Fitting a nanobody to a DUF1905 domain

The surface our binder covers is a patch of strands and loops, with exposed tryptophans around an arginine and a polar strand edge. It belongs to a DUF1905 domain-containing protein from Gemmatimonadota.

Here is the target: MSVSYGGEFTAKLRRYPGKGGWTFAPVPEEYAPRVTHGWGRTPVHATVDGVTWETSVWRGKNGETLLAIPKHVRRGKGDGDAVRVAIRFTAL

And here is the starting nanobody: QVQLQESGGGLVQPGGSLRLSCAASGSIEDIKFWGWYRQPPGKQREWVATISSGGDTKYADSVKGRFAISRDNAKNTVYLQMNDLKPEDTAVYYCNALDEEGDSWGQGTQVTVSS

Backbone model:
């Protein structure tokens, strides 16, 4: 049985036009993976407003960790709106 | 949706080589990263290699210099060339692709390195 890390938090969505126009939820440092795979990526299981799927979080050069939120998960929420997020991952 | 299918796994002696293939189909135009992970017996799945849509590559330290990831855009196929294989490389190898919708994973292909 693998050890699981992560946590649950509320995040304000941010739209990043320069990142393909994707919408992200910032992940607080205390819940963010410490070890990343190429380009700051770590696979996670994400739950946002009750919808669970497999994805990755991305740590940028500024140290901020971001979770991309697909349109069907956001259900019309956009930049500045709050979502309830849980992430779970097994890599340190 | 992106569908991924691995092939090329098998049994090989230490020091040998294998080439894994991962064919992608479906909504593949927005994929930003392709990668290989592996899960050794009784251990957590671990990162092996990643290639970006621009062709840049990165590797885990344990495979650097022995493994090479590549992509054939015409065939929508990602490869993992594995050279100088060691018993520690024994694992199920998973292909991965990442876009905004999340990660897509293949079913895995077994690689066994044994005398």
């Amino acid at each position: 049985m693998s050890v699981s890390y992560g946590g649950e938090f509320t995040a304000k969505l941010r739209r990043y036009p320069g990142k393909g126009g994707w919408t992200f939820a910032p992940v607080p440092e205390e819940y963010a993976p410490r070890v990343t795979h190429g380009w700051g990526r770590t696979p996670v299981h994400a739950t946002v407003d009750g919808v669970t799927w497999e994805t990755s979080v991305w740590r940028g050069k500024n140290g901020e960790t971001l979770l991309a939120i697909p349109k069907h998960v956001r259900r019309g929420k956009g930049d500045g709106d709050a979502v309830r997020v849980a992430i779970r991952f097994t890599a340190l | 949706q992106v569908q991924l299918q691995e092939s090329g796994g098998g049994l090989v002696q230490p020091g040998g080589s294998l080439r894994l293939s991962c064919a992608a189909s479906g909504s593949i135009e927005d994929i930003k990263f392709w990668g290989w992970y592996r899960q050794p017996p009784g251990k957590q799945r671990e990162w092996v290699a990643t290639i970006s849509s621009g062709g840049d590559t990165k590797y885990a330290d344990s495979v650097k210099g022995r493994f090479a990831i590549s992509r054939d855009n015409a065939k929508n196929t990602v490869y993992l060339q594995m050279n100088d294989l060691k018993p520690e490389d024994t694992a199920v190898y998973y292909c991965n692709a990442l876009d905004e919708e999340g990660d897509s994973w293949g079913q895995g292909t077994q690689v066994t390195v044994s005398s």

Numbering runs sequentially along each chain, with no antibody scheme. The binder's CDR1 and CDR2 loops lie against the target's Trp22 and Trp39, CDR3 follows the strand from Glu54 to Ser56 beside Arg41, and the framework meets His37 and Pro43. Every mutation is made in the binder, on the running best. All the structures and binding effects are computed estimates that only experiments could confirm.

Step 1. Engineered into the running best, alanine in place of Asp56 is predicted to leave binding about the same. This CDR2 residue rests against the target's Trp39 either way, so the carboxylate seems to add little. We keep the starting design.

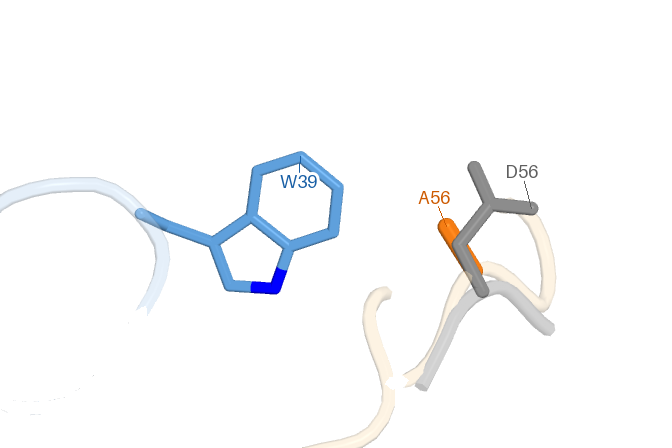
Alanine in place of Asp56 beside Trp39, with the old side chain gray, the new one orange and target residues blue. Dashes in these pictures mark polar contacts in a single prediction; the text goes by what most predictions agree on, which may be fewer bonds.

Step 2. Let's talk about asparagine in place of Ser52, together with phenylalanine in place of Leu98. The pair helps predicted binding. In CDR2, asparagine simply inherits serine's contact with the target's Trp39. In CDR3, phenylalanine keeps leucine's contacts with the target's Arg41 and Ser56 and also reaches Trp22 and Trp58. An aromatic ring suits such neighbors, though we can't divide the credit. Both mutations go forward.

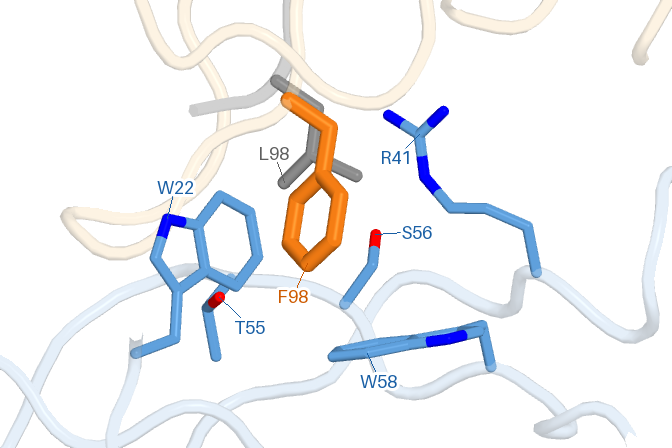
Phenylalanine in place of Leu98, with the target's Trp22, Arg41, Ser56 and Trp58.

Step 3. Binding-wise, the variant with glutamate in place of Asp103 is predicted to be impaired. This CDR3 residue retains its salt bridge to the target's Arg41 and its hydrogen bond to Ser56, but the binder's Asn96 loses its own hydrogen bond to Arg41. Perhaps the longer side chain disturbs that arrangement. Aspartate stays.

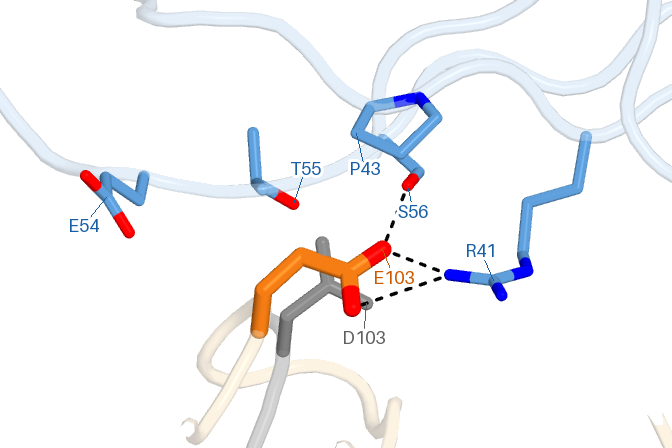
Glutamate in place of Asp103, with the target's Arg41, Glu54, Thr55 and Ser56.

Step 4. The short version for isoleucine in place of Phe33: likely no change in binding. Both side chains touch the target's Trp39, Arg41 and Trp58 from CDR1, so a branched hydrophobic group can apparently stand in for this ring. The running best is unchanged.

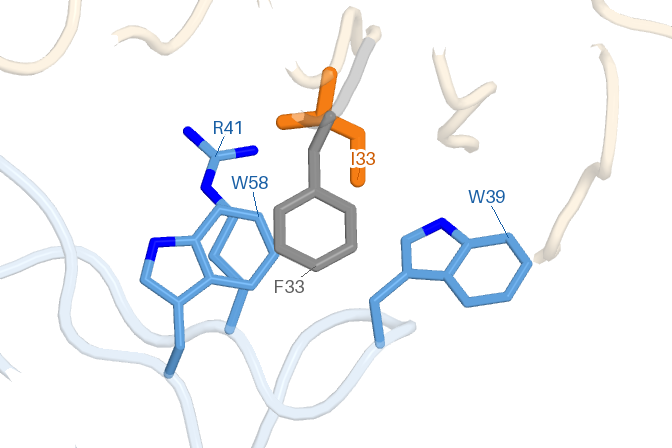
Isoleucine in place of Phe33, with the target's Trp39, Arg41 and Trp58.

Step 5. With serine in place of Asp30 and tryptophan in place of Phe33, predicted binding is better than that of the running best. Residue 30 only grazes the target's Trp22, before and after. Tryptophan meets the target's Trp39, Arg41 and Trp58 just as phenylalanine does, and its broader ring may cover them more fully, although it is not tested alone. We carry both forward.

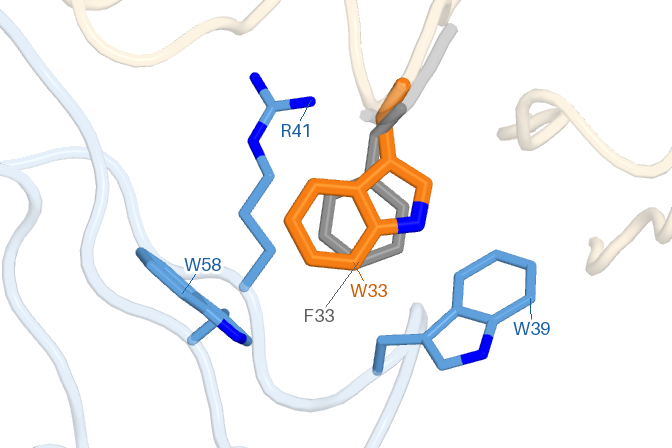
Tryptophan in place of Phe33, with the target's Trp39, Arg41 and Trp58.

Step 6. Against the running best, tyrosine in place of Thr50 plus phenylalanine in place of Asp103 is predicted to make a far poorer binder. Tyrosine extends this CDR2 position's reach from the target's Trp39 to Gly38 and Arg41. Phenylalanine keeps the backbone hydrogen bond with the target's Glu54 but gives up the Arg41 salt bridge and the hydrogen bonds to Ser56. The binder's Asn96 lets go of Arg41 too. Those polar losses are a plausible cause, and we take neither mutation.

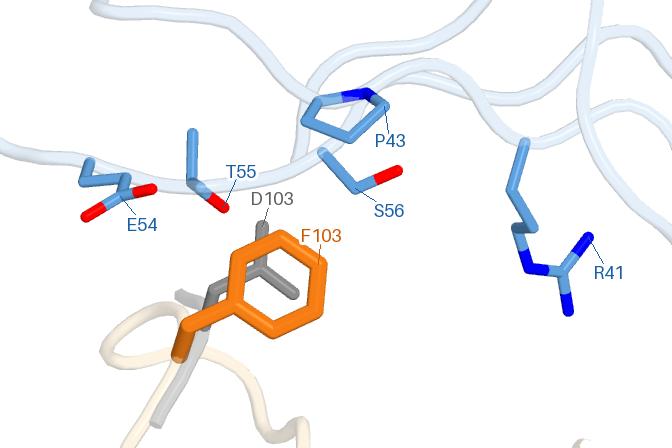
Phenylalanine in place of Asp103, with the target's Arg41, Pro43, Glu54 and Ser56.

Step 7. Engineered into the running best, leucine in place of Trp33 and phenylalanine in place of Asp103 are predicted to loosen binding greatly. Leucine falls short of the target's Trp58, and phenylalanine again trades polar bonds for nonpolar contact around Pro43. Appearing in both poor pairs makes phenylalanine a suspect, though leucine may share the blame. Both are dropped.

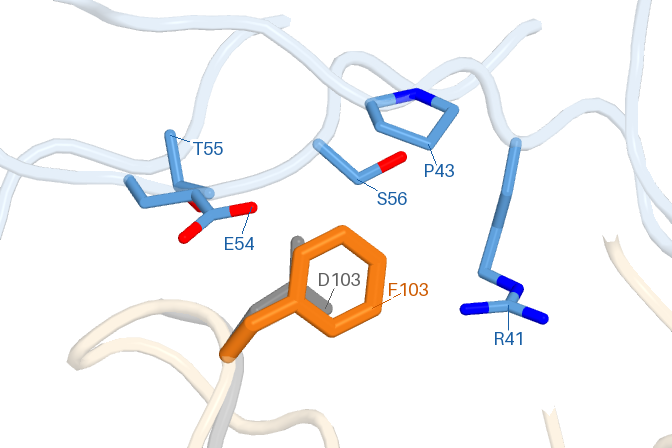
Phenylalanine in place of Asp103, beside the target's Arg41, Pro43, Thr55 and Ser56.

Step 8. Let's talk about tryptophan in place of Glu101, with threonine in place of Asp103. Together they hardly change predicted binding. At 101 in CDR3, hydrogen bonds to the target's Trp53 and His72 give way to ring contact with Pro70 and His72. Threonine loses the salt bridge but still hydrogen bonds along the target's strand from Glu54 to Ser56. So the charge at 103 may be dispensable, unless tryptophan is offsetting its loss. Neither is kept.

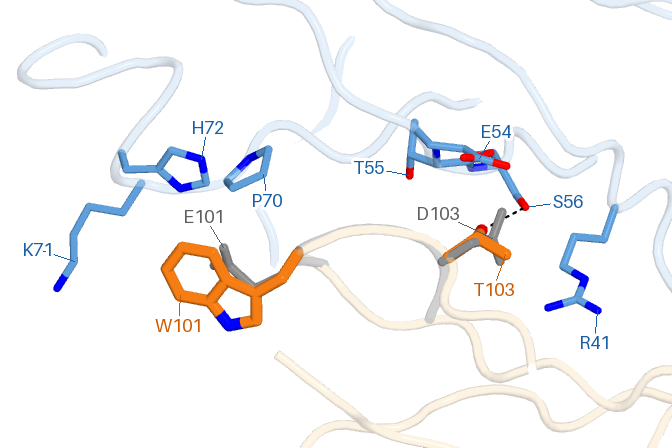
Threonine in place of Asp103 and tryptophan in place of Glu101, with the target's Arg41, Ser56, Pro70 and His72.

Step 9. Binding-wise, the variant with tryptophan in place of Asp99 is expected to be impaired. Aspartate lies against the target's Trp22, which the much larger ring only brushes. Next door, the binder's Glu100 loses a hydrogen bond to the target's Thr23 backbone and a salt bridge to Arg74, suggesting that this part of CDR3 shifts. We keep aspartate.

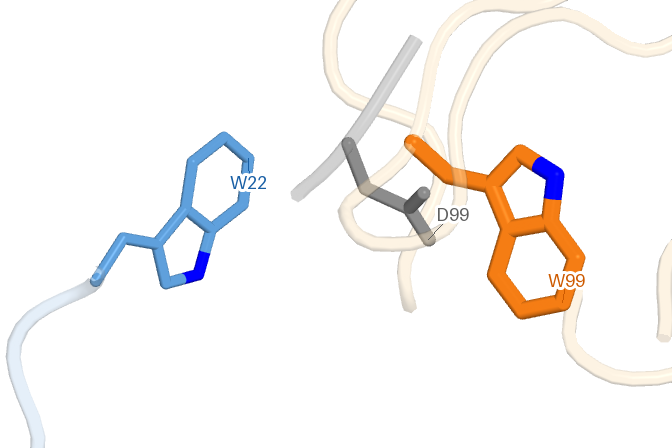
Tryptophan in place of Asp99, with the target's Trp22.

Step 10. The short version for aspartate in place of Asn52: likely no change in binding. The two are nearly the same shape and both lean on the target's Trp39, which seems indifferent to the added charge. Asparagine stays.

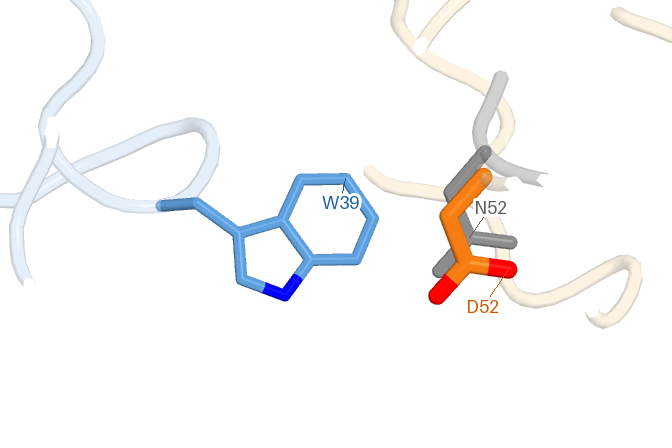
Aspartate in place of Asn52, with the target's Trp39.

Step 11. With tyrosine in place of Asp103, predicted binding is worse than that of the running best. Tyrosine hydrogen bonds to the target's Arg41 and Ser56, but the salt bridge is gone, and the binder's Asn96 and Phe98 both lose touch with Arg41. As with glutamate, a larger side chain appears to unsettle its neighbors. We leave it behind.

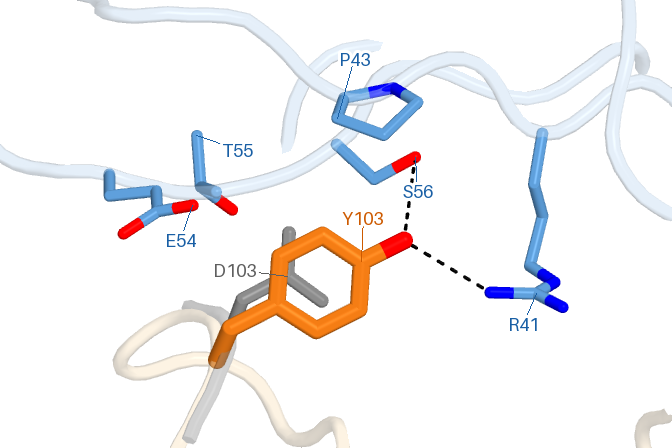
Tyrosine in place of Asp103, with the target's Arg41, Pro43, Thr55 and Ser56.

Step 12. Against the running best, isoleucine in place of Trp33 plus asparagine in place of Lys58 is predicted to make a poorer binder. Isoleucine holds the target's Trp39 and Trp58 but misses Arg41. In CDR2, lysine stretches across the target's Gly38 and Trp39, while asparagine reaches only Gly38. Either smaller side chain could be responsible, and neither goes forward.

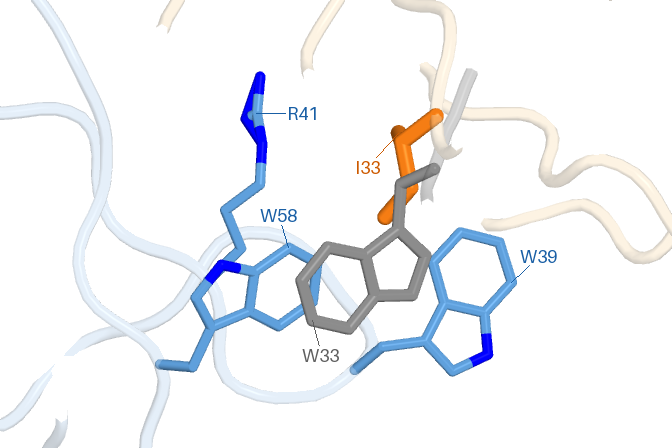
Isoleucine in place of Trp33, with the target's Trp39, Arg41 and Trp58.

Step 13. Engineered into the running best, asparagine in place of Asp103 is predicted to tighten binding. The salt bridge to the target's Arg41 becomes a hydrogen bond, the bond to Ser56 remains, and new ones form to Glu54 and the Thr55 backbone. The binder's Trp105 also bonds to Glu54. An amide can donate as well as accept, and it probably sits more comfortably beside that glutamate than another negative charge does. This becomes the running best.

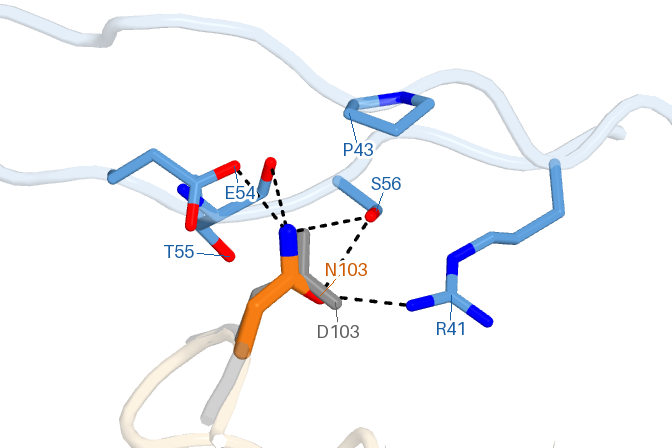
Asparagine in place of Asp103, with the target's Arg41, Glu54, Thr55 and Ser56.

Step 14. Let's talk about lysine in place of Trp33. It hurts predicted binding badly. Lysine retains only the contact with the target's Trp39, losing Arg41 and Trp58. We have swapped a broad hydrophobic face for a thin chain and brought a positive charge near an arginine, and both may cost us. Tryptophan stays.

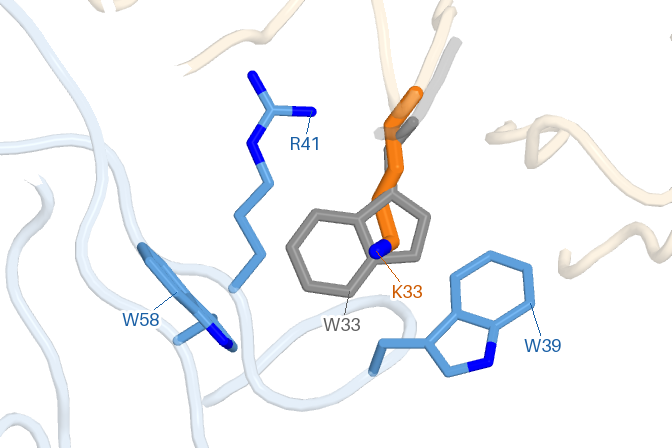
Lysine in place of Trp33, with the target's Trp39, Arg41 and Trp58.

Step 15. Binding-wise, the variant with threonine in place of Lys58 and leucine in place of Phe98 is predicted to be severely impaired. Threonine loses the target's Gly38, and leucine no longer reaches Trp22. That fits the idea from step 2 that the ring at 98 is useful, but again the mutation has a companion. We discard both.

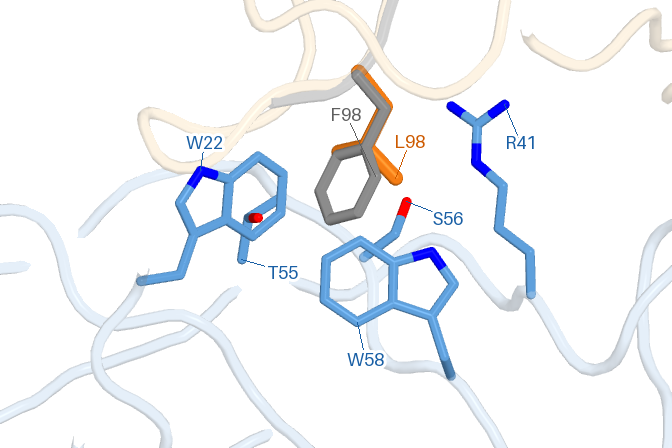
Leucine in place of Phe98, with the target's Trp22, Arg41, Ser56 and Trp58.

Step 16. The short version for valine in place of Asp56: likely no change in binding. Valine touches the target's Trp39 as aspartate and alanine do, so a little more hydrophobic surface seems to buy nothing here. We keep aspartate.

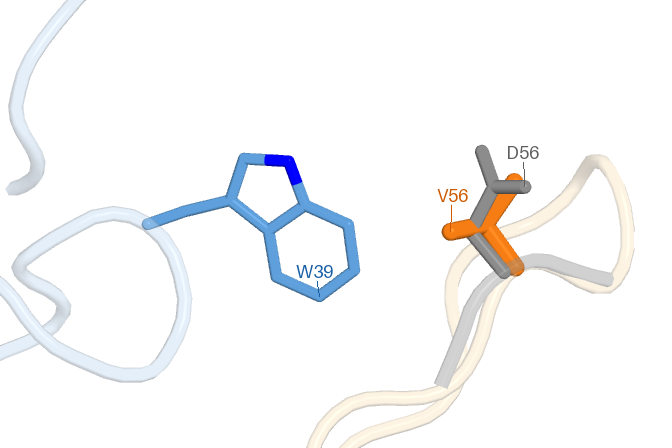
Valine in place of Asp56, with the target's Trp39.

Step 17. With arginine in place of Lys58 and glycine in place of Asn103, predicted binding is far worse than that of the running best. Arginine preserves lysine's contacts with the target's Gly38 and Trp39. Glycine keeps just the backbone bond with the target's Glu54, giving up Arg41, Thr55 and Ser56. That makes glycine the likelier cause, though this step doesn't isolate it. Neither is adopted.

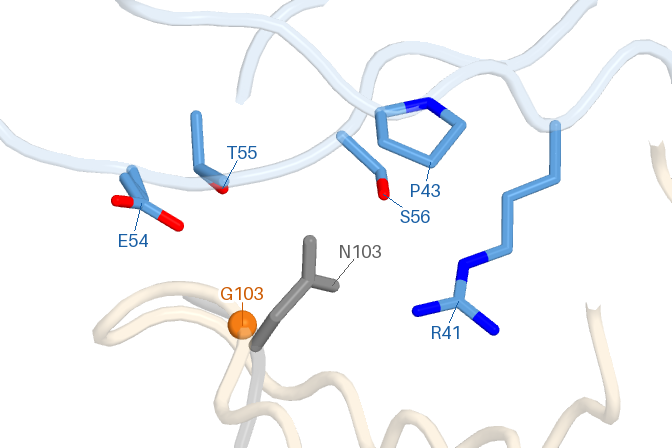
Glycine in place of Asn103, with the target's Arg41, Glu54, Thr55 and Ser56.

Step 18. Against the running best, tyrosine in place of Gly102 is predicted to make a better binder. Glycine only skims the target's strand from Trp53 to Thr55. Tyrosine settles against the target's Trp53, Pro70 and His72 and hydrogen bonds to the histidine, apparently filling a site that suits a ring with a polar tip. Elsewhere, the binder's Tyr37 gains hydrogen bonds to the target's His37 and Arg41, while CDR1 sheds some contact. We carry tyrosine forward.

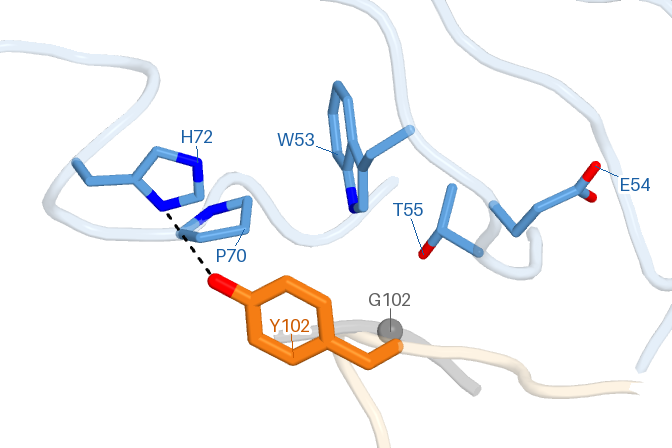
Tyrosine in place of Gly102, with the target's Trp53, Pro70 and His72.

Step 19. Engineered into the running best, isoleucine in place of Asp99 is predicted to loosen binding greatly. Aspartate now merely grazes the target's Trp58, and isoleucine makes no lasting contact, so direct contacts hardly explain the drop. However, the binder's Glu100 loses its hold on the target's Trp22 and Trp58. As in step 9, aspartate may be helping to position the loop, and it stays.

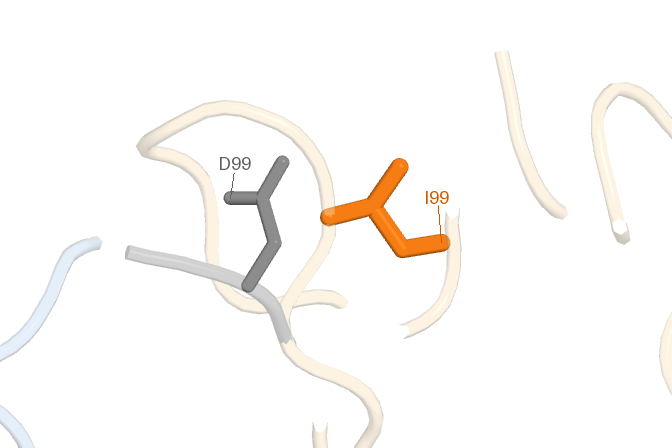
Isoleucine in place of Asp99, with no target residue close enough to be drawn.

The best design overall is the one from step 18, carrying Ser30, Trp33, Asn52, Phe98, Tyr102 and Asn103. It is predicted to bind far better than the starting nanobody, and its interface is modelled with confidence.

Here is its sequence: QVQLQESGGGLVQPGGSLRLSCAASGSIESIKWWGWYRQPPGKQREWVATINSGGDTKYADSVKGRFAISRDNAKNTVYLQMNDLKPEDTAVYYCNAFDEEYNSWGQGTQVTVSS

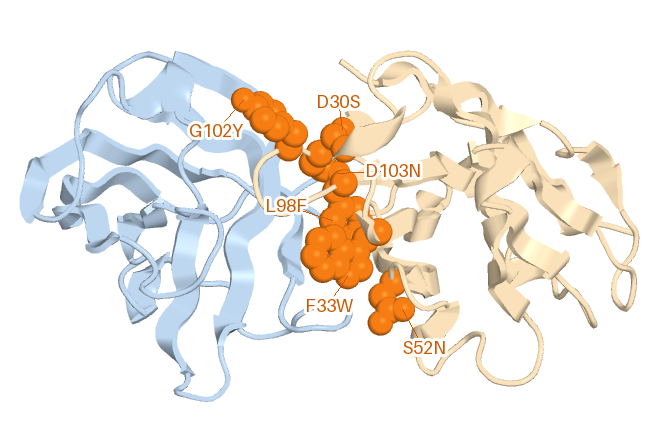
The whole final complex, with the target pale blue, the binder pale orange and the side chains that differ from the start as orange spheres.

So what does this target want? The predictions favor aromatic side chains facing its exposed rings. The clearest case is the binder's Tyr102, against the target's Trp53, Pro70 and His72. They also favor tryptophan at binder position 33 and phenylalanine at 98, both ending up on the target's Trp58, although each arrives with a second mutation.

At binder position 103, they favor a compact polar side chain, with asparagine the best of those tried, that bonds to the target's Arg41 and neighboring strand while leaving room for the binder's Asn96. Around this center, the binder's framework Tyr37 and Trp47 cover the target's His37, and its Lys58 spans the target's Gly38 and Trp39. Binder positions 52 and 56 tolerate the small substitutions tried.

Finally, the predictions argue against a long or bulky side chain at 103, and probably against glycine there. They also disfavor lysine at 33 and hydrophobic replacements for the binder's Asp99, which seems to matter despite making so little contact itself.